Designing a minibinder against geranylgeranylglyceryl phosphate synthase

The chemical problem at this site on geranylgeranylglyceryl phosphate synthase was one of mixed character. Aromatic side chains on helices lay near loops rich in glycine, serine and acidic residues, so a single helical binder of 92 residues had to face both greasy and polar surface. Every structure and binding outcome here was computed, and none was measured.

The target sequence was: MGAVEARLRSELKKRKTLLFALIDSEVSDTKSAQDLARGAEKAGASAILVGGSSTGDQAETSRIVGDIKEATTIPVILFPGNVTGVAPGADAILFSSLMNSENPYFITQAQALGAPSVLKFGLEALPTAYLVIGEGTSVWFVGAARGIPLGKPRIAAAYSLAARFLGMRFVYLEAGSGAESPVKPEMIRAVREAFDGFLIVGGGIRDEEAARRASEAGADAIVIGTMLEGGGSLDKLSRIAGAIGGT

The starting design, our initial lead, was: NDELDRFFDRFEKKMFDDDDDGNGDIDFAQFYQFMLRLVDRFADKIIDSGRMTEEELKAFINELLEAAMEAFRDNDREAVREQLQELREIFR

The two are predicted to dock like this:
Amino acid sequence: MGAVEARLRSELKKRKTLLFALIDSEVSDTKSAQDLARGAEKAGASAILVGGSSTGDQAETSRIVGDIKEATTIPVILFPGNVTGVAPGADAILFSSLMNSENPYFITQAQALGAPSVLKFGLEALPTAYLVIGEGTSVWFVGAARGIPLGKPRIAAAYSLAARFLGMRFVYLEAGSGAESPVKPEMIRAVREAFDGFLIVGGGIRDEEAARRASEAGADAIVIGTMLEGGGSLDKLSRIAGAIGGT
Amino acid sequence: NDELDRFFDRFEKKMFDDDDDGNGDIDFAQFYQFMLRLVDRFADKIIDSGRMTEEELKAFINELLEAAMEAFRDNDREAVREQLQELREIFR
Repeated sequence: MGAVEARLRSELKKRKTLLFALIDSEVSDTKSAQDLARGAEKAGASAILVGGSSTGDQAETSRIVGDIKEATTIPVILFPGNVTGVAPGADAILFSSLMNSENPYFITQAQALGAPSVLKFGLEALPTAYLVIGEGTSVWFVGAARGIPLGKPRIAAAYSLAARFLGMRFVYLEAGSGAESPVKPEMIRAVREAFDGFLIVGGGIRDEEAARRASEAGADAIVIGTMLEGGGSLDKLSRIAGAIGGT
Repeated sequence: NDELDRFFDRFEKKMFDDDDDGNGDIDFAQFYQFMLRLVDRFADKIIDSGRMTEEELKAFINELLEAAMEAFRDNDREAVREQLQELREIFR
């Protein structure tokens, strides 16, 4: 367990559920990225996730990460769409396997390709089982996912138990960017029962009530987008952090 | 179509202009992220029009991605450009 993982677990002793703020790495200038990161930390985020870029190369991503780190004291964690999208300077990476993909590239092969760079750049690898819930989202299309139906919590629990046995310490339940509905509390509870590690829930969480339900069901962290999700305003981010942070 | 064309043009400019010396690696991670953004922004239009079902669009995307992976492994810029053109035509 590295320093970032240890810090996140220490924060869970103080807060019921952590807020992870997702910043799109295609933010056009340094001031905007720093303002978002500073605001997210002030709003109560425990980590910044930095998404992948279609237009920014590795050097540009590294500069954005550096700018964010300069503006905040909380961990900066890479969360690229493809795990080969590694850049130096972040504190950690969600080193994820899309476990319910029908394409082995996303299960192990991309991971084998990206792992040397993760090691070279000294990034803390957070071993993550990434599970696509539902259908019709971009990750469902492009990741070749066999989407887990929203009403089938036992399937998600089975994948999460497999992740536990394979030694993964993180599960990420992904409803998808722009999803009409977040992951249901029943599914989160079933996964929590099967998985003793760090449980992250993201996609479609647009307000305090949805976040609170995920927290009460057992999520250790909720991911909220700062630019593209319904929680894009820093005021909403603060309200969500307040709703999930109590013990 | 003007929004779609600008979306592709912006990506293609970054993908190919940065590699104009012929020595740089083509970045599949950027291509994959582009695919995520493309689908997120434009797929509903195709589905809602009835032009393709979700399953048909998914199958096309997965087949195209397999061809693109091979092109990236071979560092074949022309093959990548061909995949981008095919992708643009489907979403047009």

We began with I61F and N62L, and on introducing them we saw far looser predicted binding. In the binder's third helix, Ile61 had rested against the target's Phe141 and Val142, and Asn62 against its Ala144. The candidate could not be placed reliably on the target. A phenyl ring may have crowded a snug space, but the loss of the polar asparagine could also have mattered.

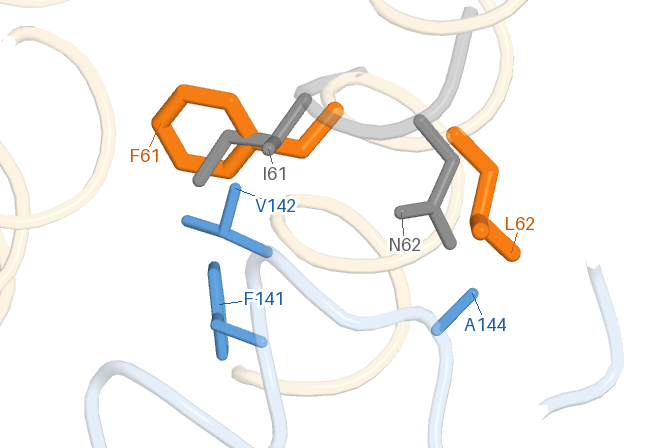
I61F and N62L near the target's Phe141, Val142 and Ala144, with old side chains gray, new ones orange and target residues blue. Here and below, any dashes link polar atoms that lie close in one sampled model; the text counts only contacts that most of the models share.

Given K14P and R37E, the next candidate was expected to roughly equal the current lead, which we kept. In the first helix, proline only grazed the target's Thr55, where Lys14 had lain. In the second, Glu37 turned a salt bridge with the target's Glu26 into a meeting of like charges, but gained a hydrogen bond to its Ser54. That bond may have compensated, or the salt bridge may have been worth little.

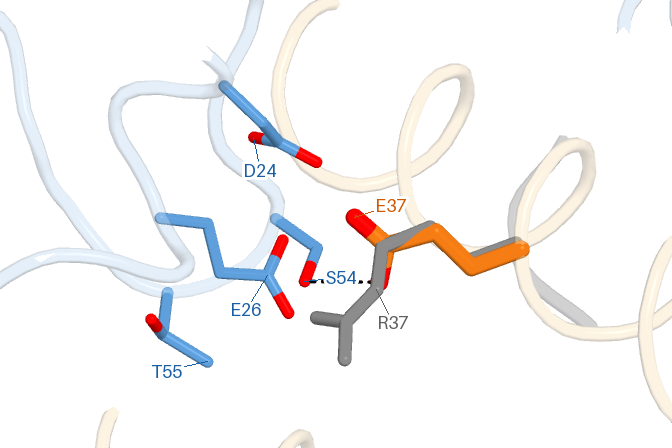
R37E beside the target's Asp24, Glu26, Ser54 and Thr55.

The R10Y and K14H candidate, set against the current lead, was a roughly equivalent binder in the prediction and was not adopted. Binder Arg10 had lacked a lasting contact, whereas both new rings leaned on the target's Thr55. Covering this small polar residue apparently added little.

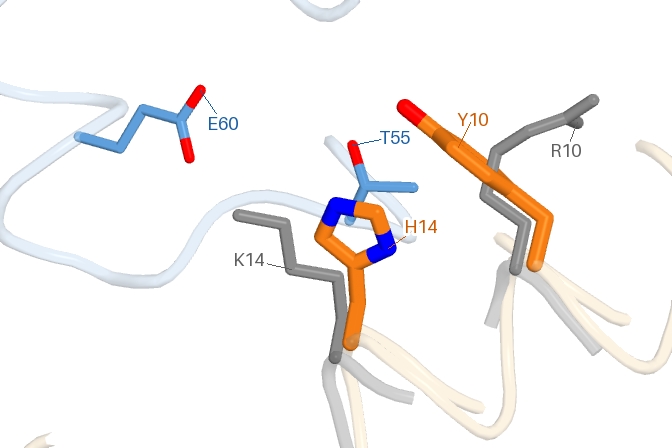
R10Y and K14H with the target's Thr55 and Glu60.

With R37S and I61V, predicted affinity sank below that of the current lead. Binder Ser37 lost hold of the target's Glu26, and Val61, a carbon smaller than isoleucine, kept the target's Val142 but lost Phe141. Since a charge reversal at 37 had been tolerated, I suspected the thinner hydrophobic contact, although the pair could not prove it.

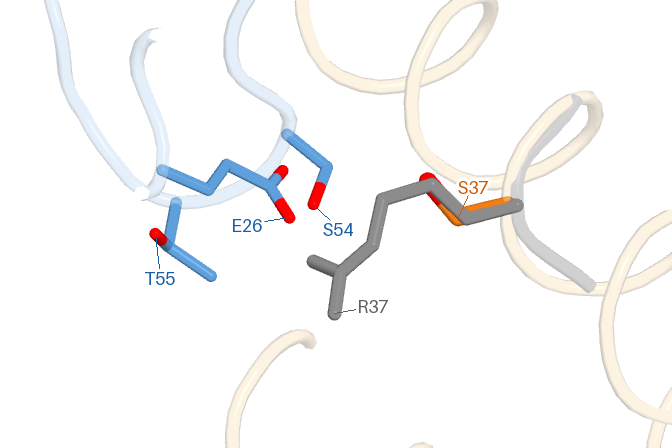
R37S near the target's Glu26, Ser54 and Thr55.

Following K58I and I61D, the modelled complex showed severely impaired binding. Binder Lys58 had stretched along the target's Trp140, Phe141 and Ala144 and hydrogen-bonded to the backbone of Ala145. Isoleucine has neither that reach nor an amino group, and aspartate at 61 put a charge where a hydrocarbon had been. Either could explain why no trustworthy arrangement emerged.

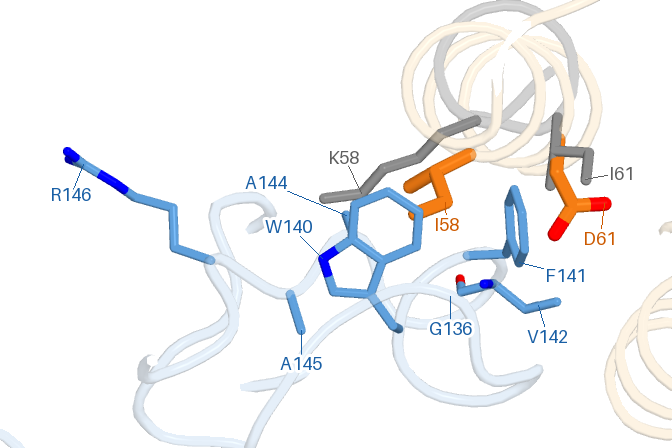
K58I and I61D, laid onto the earlier design's pose, with the target's Trp140, Phe141, Val142, Ala144 and Ala145.

When we introduced E54Q and K58I, what we saw was much looser predicted binding. Binder Glu54 had lain against the target's Trp140 and Phe141, close to the like charge of Glu135. Glutamine should have eased that repulsion, yet again the binding geometry was uncertain. The recurrence cast suspicion on K58I, though it was never tested alone.

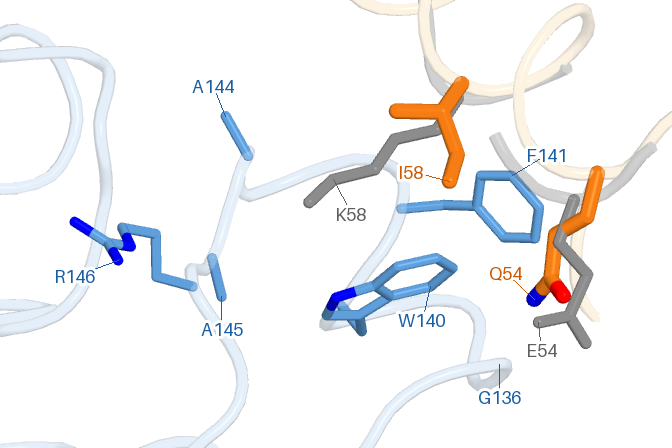
E54Q and K58I near the target's Trp140, Phe141, Ala144 and Ala145.

Given A29L and E54A, the candidate was expected to fall far short of the current lead. Leu29, in the binder's second helix, pressed against the target's Asn82, Thr84 and Gly85, which alanine had only brushed. Ala54 still met the target's Trp140 and Phe141, without the repulsion. Elsewhere, among other shifts, binder Gln33 lost the target's Gly52 and Met69 lost Phe106. Extra bulk against a polar loop may have nudged the binder out of place.

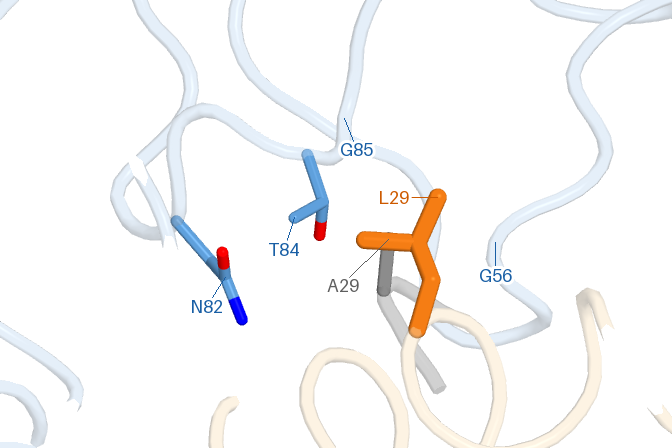
A29L beside the target's Asn82, Thr84 and Gly85.

The Q33Y and R37W candidate, set against the current lead, was predicted to be a much weaker binder. Binder Tyr33 preserved glutamine's contacts with the target's Gly52, Ser53, Ser54 and Gly81 backbone, and added Pro80. Trp37 found no stable partner. New contacts appeared elsewhere, but binder Val39 left the target's Val142 and Met69 left Phe106, suggesting that the large rings were accommodated at the expense of hydrophobic fit.

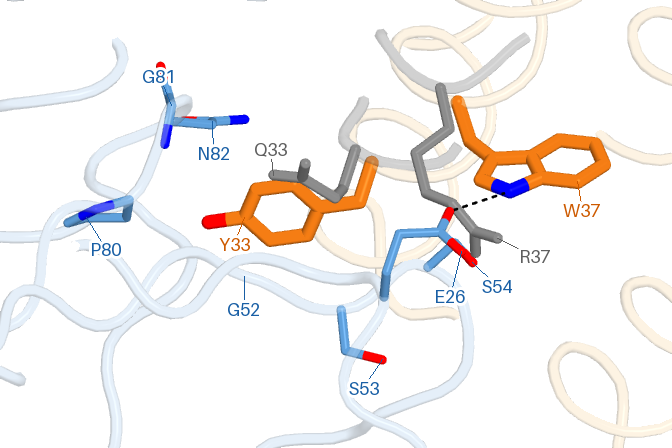
Q33Y and R37W with the target's Glu26, Gly52, Ser53, Ser54, Pro80 and Gly81.

With E54L and L65K, predicted affinity sank far below that of the current lead, and the model could not settle on a complex. Leucine removed the binder's charge beside the target's Trp140 and Phe141, while lysine brought one to position 65, which had touched the target's Phe106. Burying an amino group is costly, but either substitution could have been responsible.

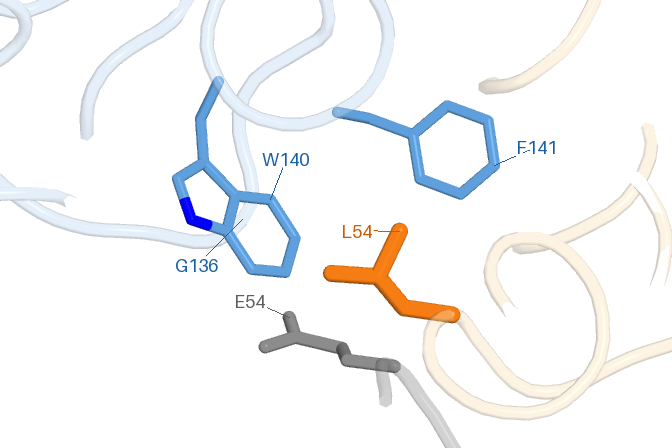
E54L near the target's Gly136, Trp140 and Phe141.

Following G22N and M69R, the modelled complex showed improved binding, and this candidate became the current lead. Asn22, in a binder loop, came lightly against the target's Asp57, where glycine had made no lasting contact. Arg69 kept methionine's contact with the target's Tyr105 but gave up Phe106, and binder Leu65 shifted from Phe106 to Val142. Arginine can lie along an aromatic ring with its charge still in water, which may have suited this spot, though neither substitution could be credited alone.

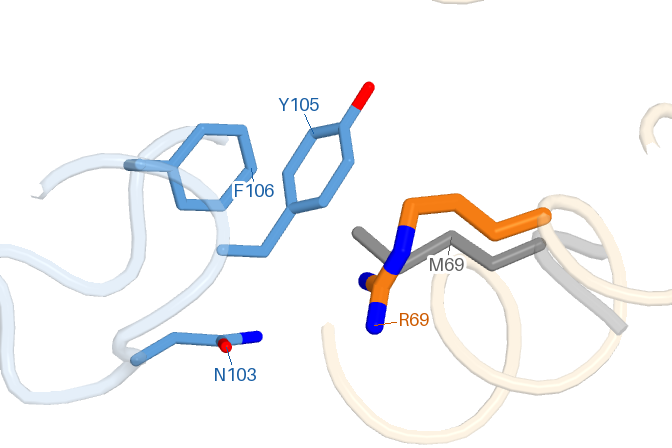
M69R beside the target's Asn103, Tyr105 and Phe106.

When we introduced R10T and D40R into that design, we saw far looser predicted binding. Binder Arg10 had skimmed the target's Glu26 and Thr55, and threonine skimmed only Thr55. In the second helix, Arg40 remained at the fringe of the target's Ser138 and Ser177, as aspartate had, and just reached Leu228. Such faint contacts did not explain so large a loss.

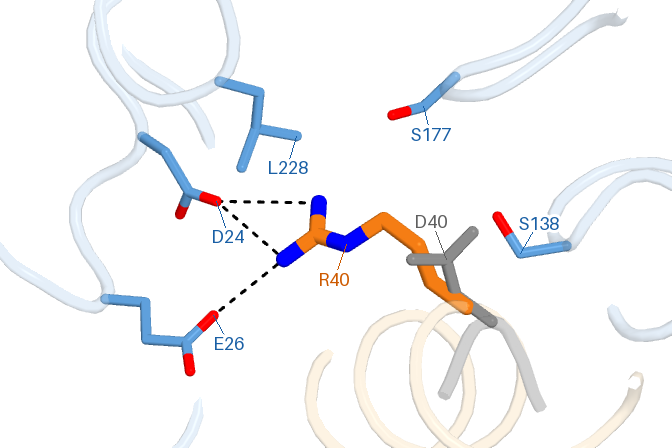
D40R with the target's Asp24, Glu26, Ser138, Ser177 and Leu228.

Given L36V and E54I, the candidate was expected to fall short of the current lead. Binder Leu36, in the second helix, had spanned the target's Ser138, Val139 and Val142, but the shorter valine reached only Val142. Ile54 retained the target's aromatic pair, Trp140 and Phe141. Lost reach was a plausible cause, although every candidate replacing Glu54 had also scored below its lead.

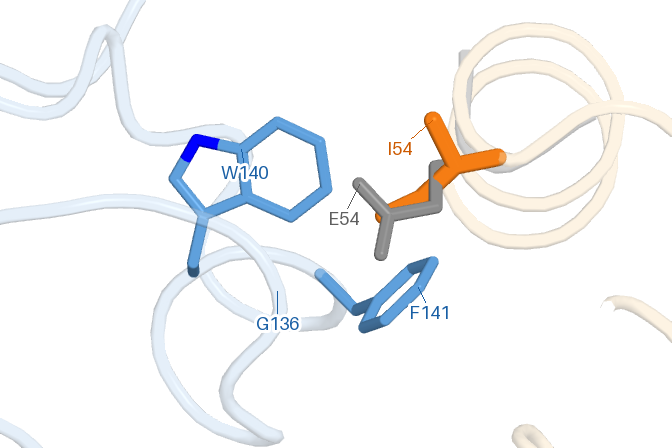
E54I near the target's Gly136, Trp140 and Phe141.

The Q30M and R37K candidate, set against the current lead, was modelled as a roughly equivalent binder and was not carried forward. In the second helix, Met30 gave up glutamine's hydrogen bond to the target's Ser54 backbone but lay along Ser54, Thr55 and Gly56. Lys37 kept the salt bridges that arginine now made with the target's Asp24 and Glu26, while losing a hydrogen bond to the Gly52 backbone. Broader contact, including binder Asp25 newly meeting the target's Thr84, may have balanced the losses.

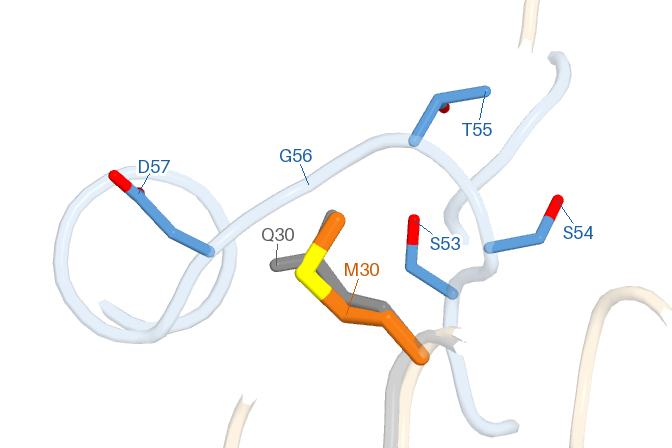
Q30M beside the target's loop from Ser53 to Asp57.

With Q33H and L65D, predicted affinity sank well below that of the current lead, by a large margin. Binder His33 traded the target's Ser53 for Thr55, and Arg37 lost its bond to the target's Gly52. Asp65 abandoned leucine's contact with the target's Val142 and scarcely reached Phe106. As with lysine earlier, a charge seemed ill suited here, though the histidine could have shared the blame.

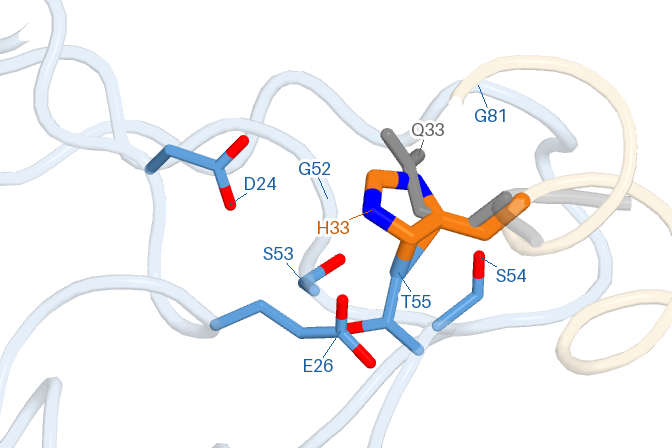
Q33H with the target's Gly52, Ser53, Ser54 and Thr55.

Following F72I and E86K, the modelled complex showed improved binding, and this candidate became the current lead. These positions, in the binder's third and fourth helices, had no sustained contact with the target before or after. Binder Gln30 regained a hydrogen bond to the target's Gly56 backbone, seen in the starting design. A subtle adjustment of the helical bundle was possible, but the contacts left the gain largely unexplained.

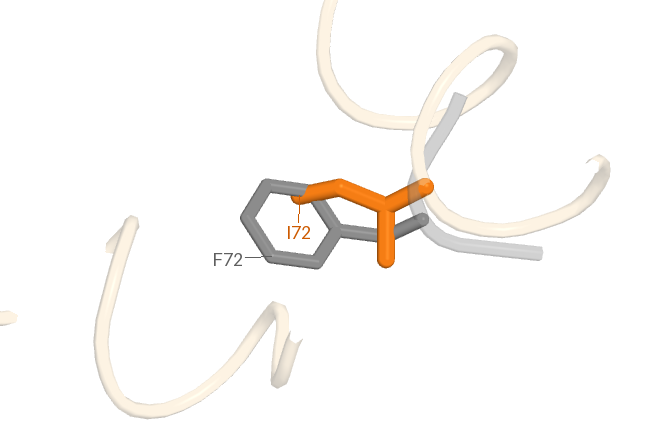
F72I, with no target residue close enough to be drawn.

That candidate was the best overall. It carried G22N, M69R, F72I and E86K, had a confidently predicted interface, and was expected to bind better than the start.

Its sequence was: NDELDRFFDRFEKKMFDDDDDNNGDIDFAQFYQFMLRLVDRFADKIIDSGRMTEEELKAFINELLEAAREAIRDNDREAVREQLQKLREIFR

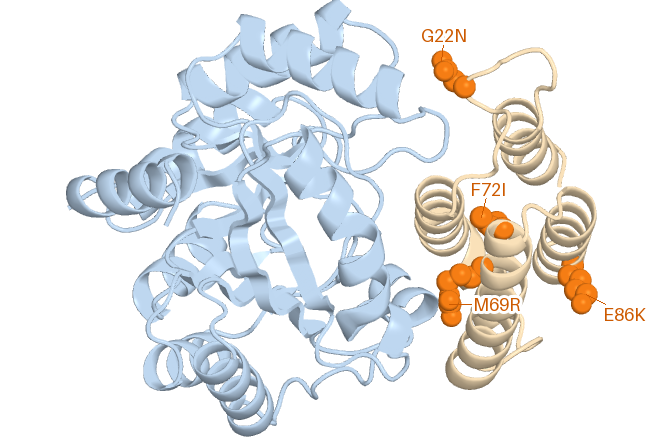
The final complex, with the target pale blue, the binder pale orange and the side chains that differ from the start as orange spheres.

So what did this target want? The predictions favored a hydrophobic face over its Trp140, Phe141 and Val142, supplied by binder Tyr32, Met35, Leu36, Val39, Leu57, Ile61 and Leu65. Of those varied, 36, 61 and 65 did best with leucine or isoleucine. Beside them, the predictions favored long polar side chains: Lys58 reaching the target's backbone, Glu54 despite its acidic neighbor, and Arg69 against the target's Tyr105. At the target's loops, they favored a small residue at binder position 29 and glutamine at 33, while 14, 30 and 37 allowed some variety.

Because substitutions always came in pairs, these preferences remained inferences. With that caution, the predictions argued against charges at 61 or 65, shorter side chains at 36 or 61, a large ring at 61, replacing Glu54 or Lys58, and forcing extra bulk against the target's loops.